The target was a DUF551 domain-containing protein.

Target sequence: MSGWIKVSGTEDVPIGEWLVIMANGKKGFCEVNKTRNGTIAVINGHFYFDLAPVIAYHALPTYEEEINNG

Starting nanobody (VHH) binder, numbered sequentially: QVQLQESGGGLVQPGGSLRLSCAASGFTSGKYLIGWFRQAPGKEREFVAASLQSHDITNYADSVKGRFTISTDNAKNTVYLQMNSLNSGDTAVYYCAAAVRVRAAVHRPENYDYWGQGTQVTVSS

In silico complex, binder last:
């Protein structure tokens, strides 16, 4: 799908909130913070250290409400 | 008017199964982040599962992973929670919720904009 940005691992994902695809094909909801000691990412509530590396990320979607919540 | 209504709760034996339904009206459920939460007496509302159908992403709480499955029927605008291998720890009121603006912390109830009234699930001990 357009909008997916390929990366070479979890430490290449920018600071922010993202949808992600990992190297094992699994997808998740990701929060990324970067510190002076490296990237800290949480994917589906789990620290990335025990997870397959991220290979793509995508912006979080926002959907129009019926009541035009704009 | 955006509305969510849960159904399918009941009394079940340990090891049994139930399927909960979350019927949506006033919006297309497949376009929104849908979450399931539960609340046992004397406890805080607990994350169970979330689904973002548009991008084929699900997240399950560790306590339910492998036992619970989200599915959808888009013709009925309904999201389901299939619950298998139930135990007494699953006894709770189950709520479905929807988020317009998706946040990565899908386990936090404050990130959801619309809530159903809840359906009781009781697993006999």
């Amino acid at each position: 799908m357009s909008g997916w940005i390929k990366v070479s691992g979890t430490e290449d994902v920018p600071i922010g909130e993202w949808l992600v695809i990992m190297a094992n094909g699994k997808k998740g909801f990701c929060e990324v913070n970067k510190t002076r000691n490296g990237t800290i990412a949480v994917i589906n509530g789990h620290f990335y250290f025990d997870l397959a590396p991220v290979i793509a990320y995508h912006a979080l979607p926002t959907y129009e409400e019926e009541i035009n919540n704009g | 008017q955006v509305q969510l209504q849960e159904s399918g709760g009941g009394l079940v034996q340990p090891g049994g199964s139930l399927r909960l339904s979350c019927a949506a009206s006033g919006f297309t459920s497949g376009k929104y982040l849908i979450g399931w939460f539960r609340q046992a007496p004397g406890k805080e509302r607990e994350f169970v599962a979330a689904s973002l159908q548009s991008h084929d992403i699900t997240n399950y709480a560790d306590s339910v992973k492998g036992r619970f499955t989200i599915s959808t029927d888009n013709a009925k605008n309904t999201v389901y929670l299939q619950m298998n291998s139930l135990n007494s720890g699953d006894t709770a009121v189950y709520y479905c919720a929807a988020a317009v603006r998706v946040r990565a912390a899908v386990h936090r109830p404050e990130n959801y904009d619309y809530w159903g009234q809840g359906t009781q699930v009781t697993v006999s001990s």

All structures and binding effects were predicted by computer rather than measured.

## Round 1: V100D

The CDR3 replacement V100D left predicted binding essentially unchanged and was not kept. Binder V100 had formed a backbone hydrogen bond with target Y63 and rested against E65, whereas aspartate only grazed Y63. Binder H55 also lost its backbone hydrogen bond to target K27. The contacts did not explain why these losses were tolerated.

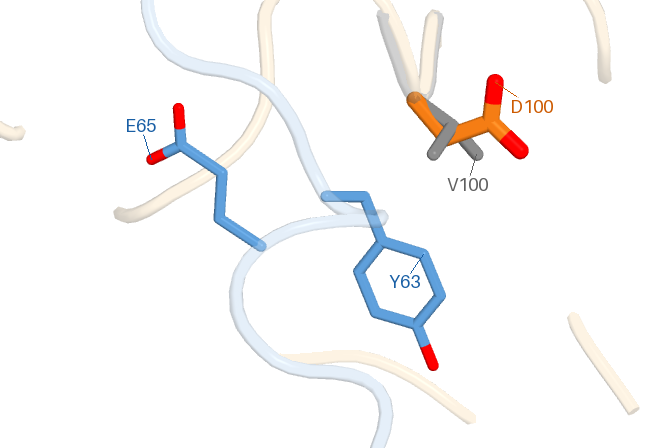
V100D near target Y63 and E65, with the old side chain gray, the new one orange and target residues blue. Here and below, any dashes link polar atoms that lie close in one sampled model; the description keeps to bonds found in a majority of the models.

## Round 2: Y32G

Y32G, in CDR1, was predicted to stabilize the complex and gave the new working design. The tyrosine had lain against target Y63, which glycine scarcely reached. Since removing a contact helped, the ring may have crowded this helical part of the target or constrained the binder's loop.

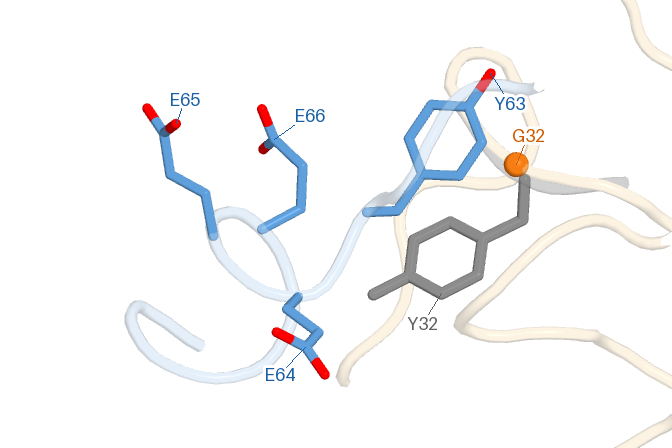
Y32G with target Y63, E64, E65 and E66.

## Round 3: V102Y

With V102Y in CDR3, the binder was predicted to bind more weakly, so valine stayed. Valine had contacted target L60 and P61. Tyrosine kept P61 but left L60 for T62 and Y63, and binder K31 lost contact with Y63. The rigid ring probably fitted this hydrophobic patch poorly.

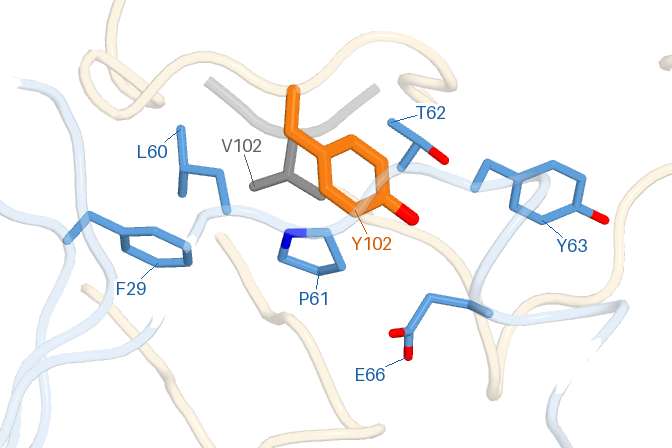
V102Y with target L60, P61, T62 and Y63.

## Round 4: A105K

The CDR3 replacement A105K made no appreciable difference to predicted stability and was dropped. Alanine had only brushed target E17 and E31, while lysine formed a salt bridge with E31. Binder V2 gained contact with target I67, but binder A104 lost contact with E31. The cost of desolvating the charges may have offset their attraction.

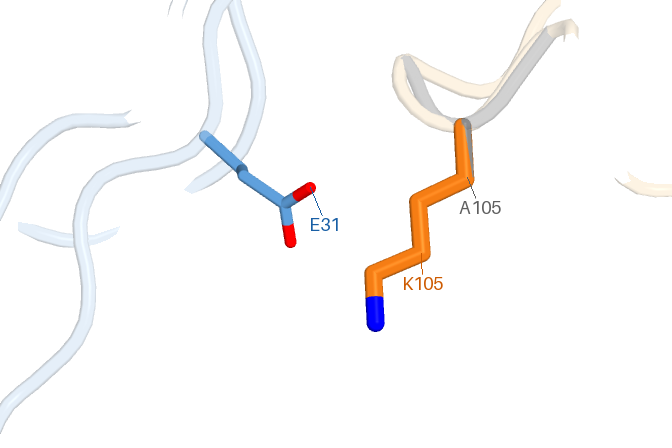
A105K with target E31.

## Round 5: V102M

V102M was predicted to bind about as tightly as the working design, which was retained. Methionine preserved valine's contacts with target L60 and P61 and added F29, although binder A104 again lost E31. Unlike tyrosine, a flexible nonpolar chain could apparently adapt to this patch.

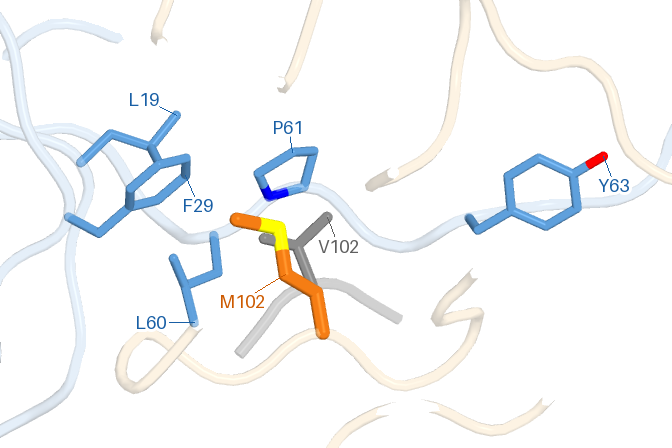
V102M with target F29, L60 and P61.

## Round 6: L52Y

In CDR2, L52Y was predicted to destabilize the complex and was discarded. Leucine had sat against target L19, F29 and P61. Tyrosine gave up L19 and hydrogen-bonded to E66. Binder H55 gained a hydrogen bond to target K27 but lost H58 and P61, and binder L33 lost F29. The new polar contacts seemingly did not repay the disturbed hydrophobic packing.

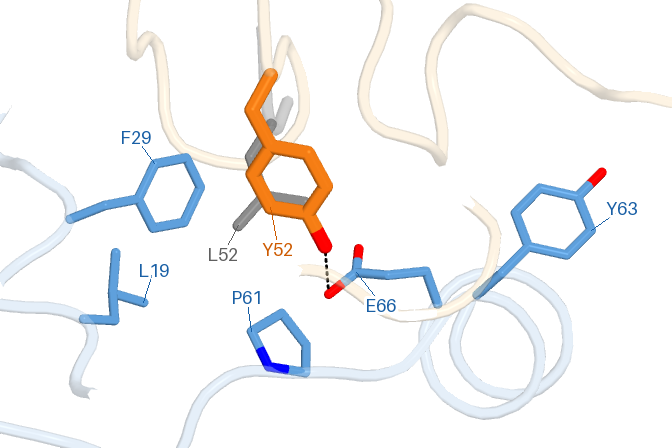
L52Y with target L19, F29, P61 and E66.

## Round 7: R101Y

Predicted binding held steady with the CDR3 replacement R101Y, and the working design was unchanged. Arginine had made only marginal contact with target T62, and tyrosine made no consistent contact. Binder V102 lost target L60. The side chain at position 101 appeared to contribute little.

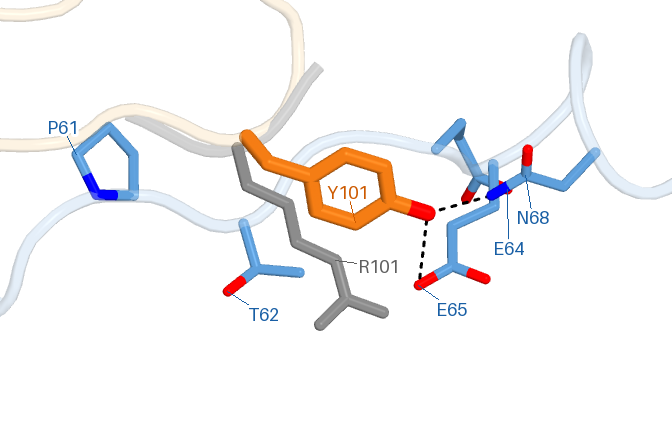
R101Y near target P61, T62 and E65.

## Round 8: L52K

L52K was predicted to bind far more weakly and was rejected. The variant could not be placed reliably on the target, so its contacts were unknown. Leucine had occupied the nonpolar surface of target L19, F29 and P61, where burying a charge would probably be costly.

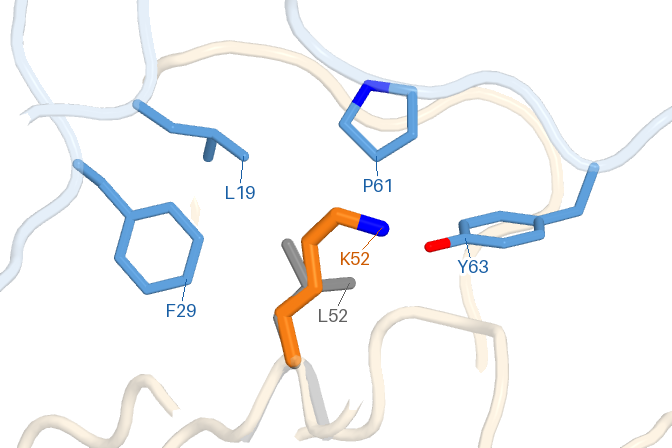
L52K laid onto the earlier design's pose, with target L19, F29 and P61.

## Round 9: V100L

V100L was predicted to stabilize the complex and joined Y32G in the working design. Valine had by now been contacting target Y63 and I67. Leucine lost I67 but kept both the packing and the backbone hydrogen bond with Y63. Binder G32 gained a backbone hydrogen bond to target E66, and binder H55 reached target W4. Because aspartate had been neutral here, the benefit may have reflected leucine's particular fit rather than hydrophobicity alone.

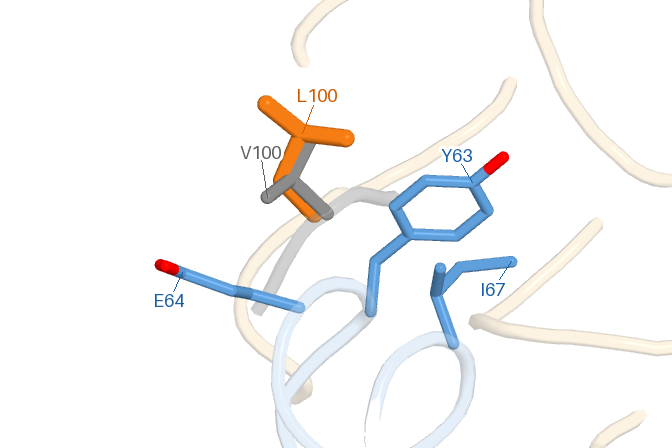
V100L with target Y63 and I67.

## Round 10: R103K

The CDR3 replacement R103K had little effect on predicted stability and was not carried forward. Lysine preserved arginine's salt bridge with target E17, though not its packing against that residue, and binder A104 lost target C30. Either positive side chain appeared adequate for this acidic site.

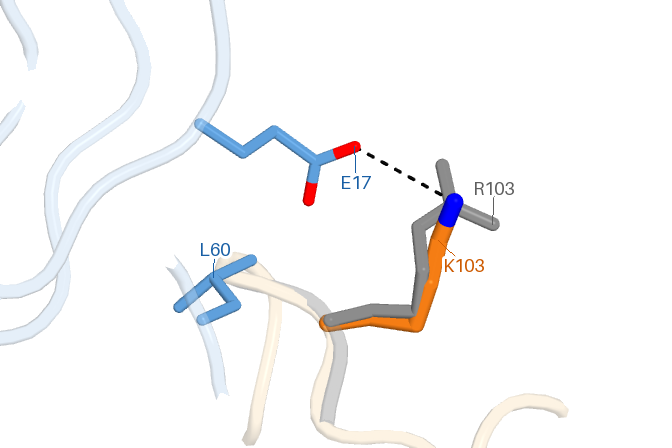
R103K with target E17 and L60.

## Round 11: G32Y

Restoring tyrosine through G32Y was predicted to destabilize the complex, and glycine remained. The ring contacted target Y63, but glycine's backbone hydrogen bond to E66 disappeared. Binder F27 lost its contact with Y63, and binder T28 lost its hydrogen bonds to it. Tyrosine thus seemed to displace more useful CDR1 interactions.

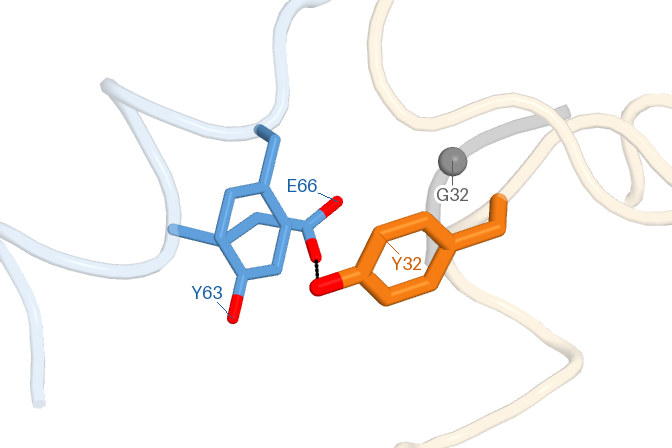
G32Y with target Y63 and E66.

## Round 12: H55V

The binder carrying H55V in CDR2 was predicted to bind much more weakly and was set aside. Histidine had spanned target W4, L19, H58 and P61. Valine retained only L19 and the backbone hydrogen bond to K27. Binder K31, G32 and L33 also lost their respective contacts with target I67, E66 and F29. The short, branched side chain was probably unable to cover the surface that the ring had filled.

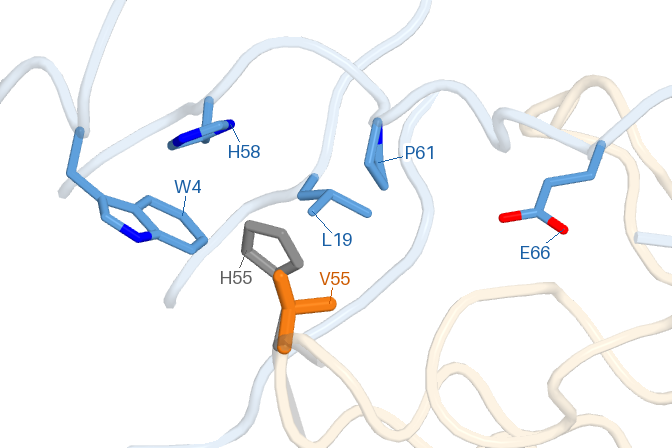
H55V with target W4, L19, H58 and P61.

## Round 13: I57V

I57V, in CDR2, was predicted to bind more tightly and was added to the working design. Like isoleucine, valine contacted target L19, K27, G28 and F29. Binder D56 gained a salt bridge with K27, and binder T58 a backbone hydrogen bond to target N44. In exchange, binder G32 and V102 lost backbone hydrogen bonds to target E66 and P61, respectively, and binder A104 left F29. The smaller side chain may have let CDR2 settle closer to the target's strand.

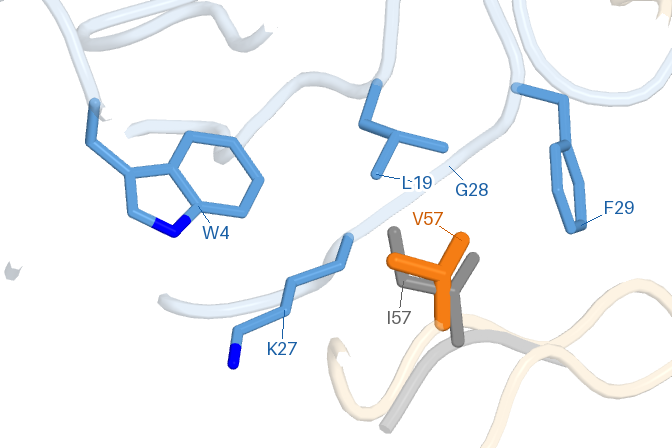
I57V with target L19, K27, G28 and F29.

## Round 14: G32D

G32D was predicted to destabilize the complex and was not adopted. Aspartate, like glycine, hardly contacted target Y63, yet binder F27 and T28 lost their interactions with it, as they had with tyrosine. Even a modest side chain apparently disturbed the loop, perhaps because its shape depended on glycine's backbone freedom.

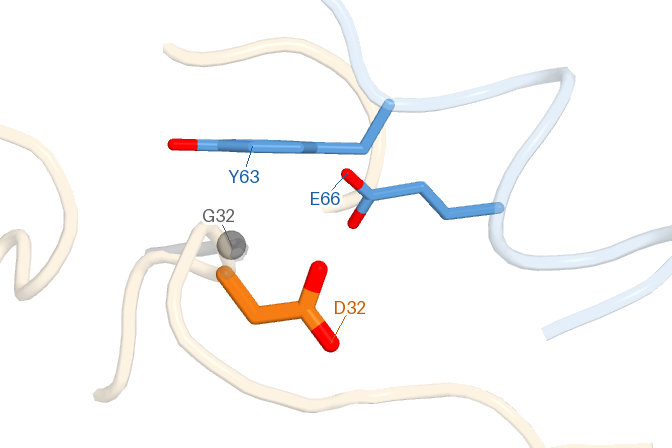
G32D with target Y63 and E66.

## Round 15: H55Y

Predicted binding was about the same with H55Y, so histidine was kept. Tyrosine preserved the contacts with target L19, H58 and P61 and added E66. A backbone hydrogen bond to K27 replaced histidine's hydrogen bond to H58, and binder G32 regained its bond to E66. Together with the valine result, this suggested that an aromatic ring's coverage mattered more than histidine's specific hydrogen bond.

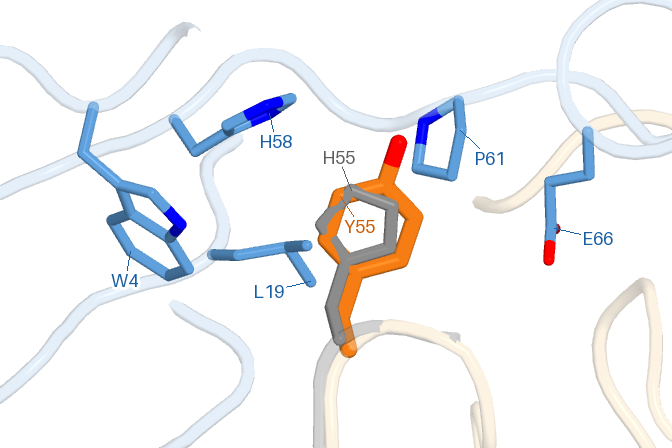
H55Y with target L19, H58, P61 and E66.

## Round 16: G32Y

Tested again, now alongside V57, G32Y was predicted to bind more weakly and was discarded. Tyrosine leaned against target Y63, which glycine had only skimmed, and binder F27 and T28 again lost their hold on it. This time glycine had no hydrogen bond to E66 to lose, which pointed to the disrupted Y63 contacts as the shared cause.

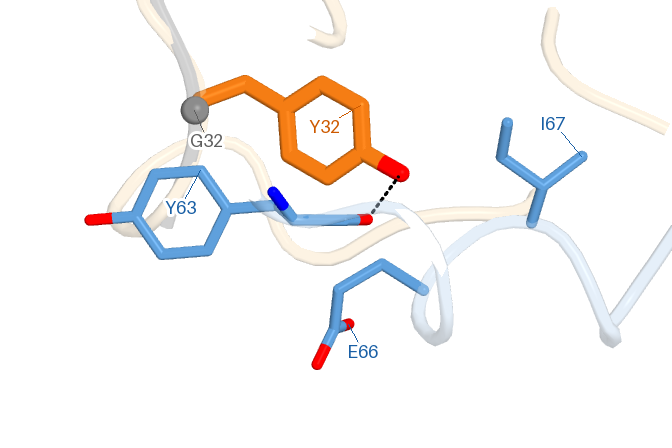
G32Y with target Y63, E66 and I67.

## Final design

The best design combined Y32G, I57V and V100L. It was predicted to bind far more tightly than the starting nanobody, and its interface was modelled with confidence.

Final sequence: QVQLQESGGGLVQPGGSLRLSCAASGFTSGKGLIGWFRQAPGKEREFVAASLQSHDVTNYADSVKGRFTISTDNAKNTVYLQMNSLNSGDTAVYYCAAALRVRAAVHRPENYDYWGQGTQVTVSS

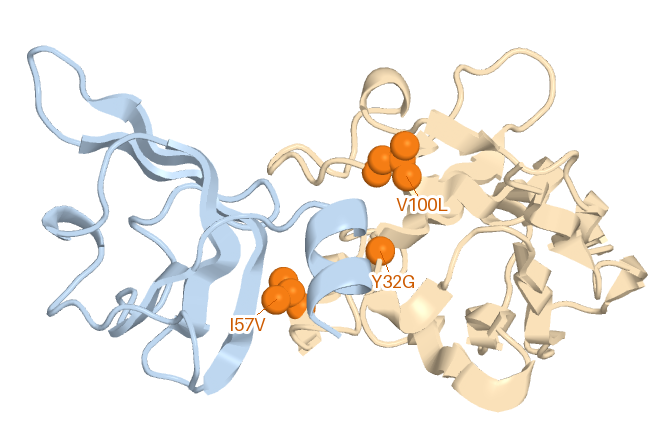
The final complex, with the target pale blue, the binder pale orange and side chains differing from the start as orange spheres.

## What the predictions favored

The target's nonpolar surface at L19, F29 and P61 favored leucine at binder position 52, an aromatic ring (histidine or tyrosine) at 55, and valine over isoleucine at 57. Valine or methionine at binder 102 suited the adjoining L60 and P61. Binder L33 and V106 also contacted F29 but were not varied.

Target Y63 formed the other center of the interface, held by binder F27, T28, K31 and L100. Here the predictions favored leucine at 100 and glycine at 32, which apparently allowed the rest of CDR1 to engage. Among the polar contacts, target E17 accepted arginine or lysine at binder 103, and target K27 paired with binder D56, which was not varied.

The replacements to avoid were tyrosine or aspartate at binder position 32, tyrosine and especially lysine at 52, valine at 55, and tyrosine at 102. An added salt bridge from 105 or a ring at 101 brought no predicted benefit.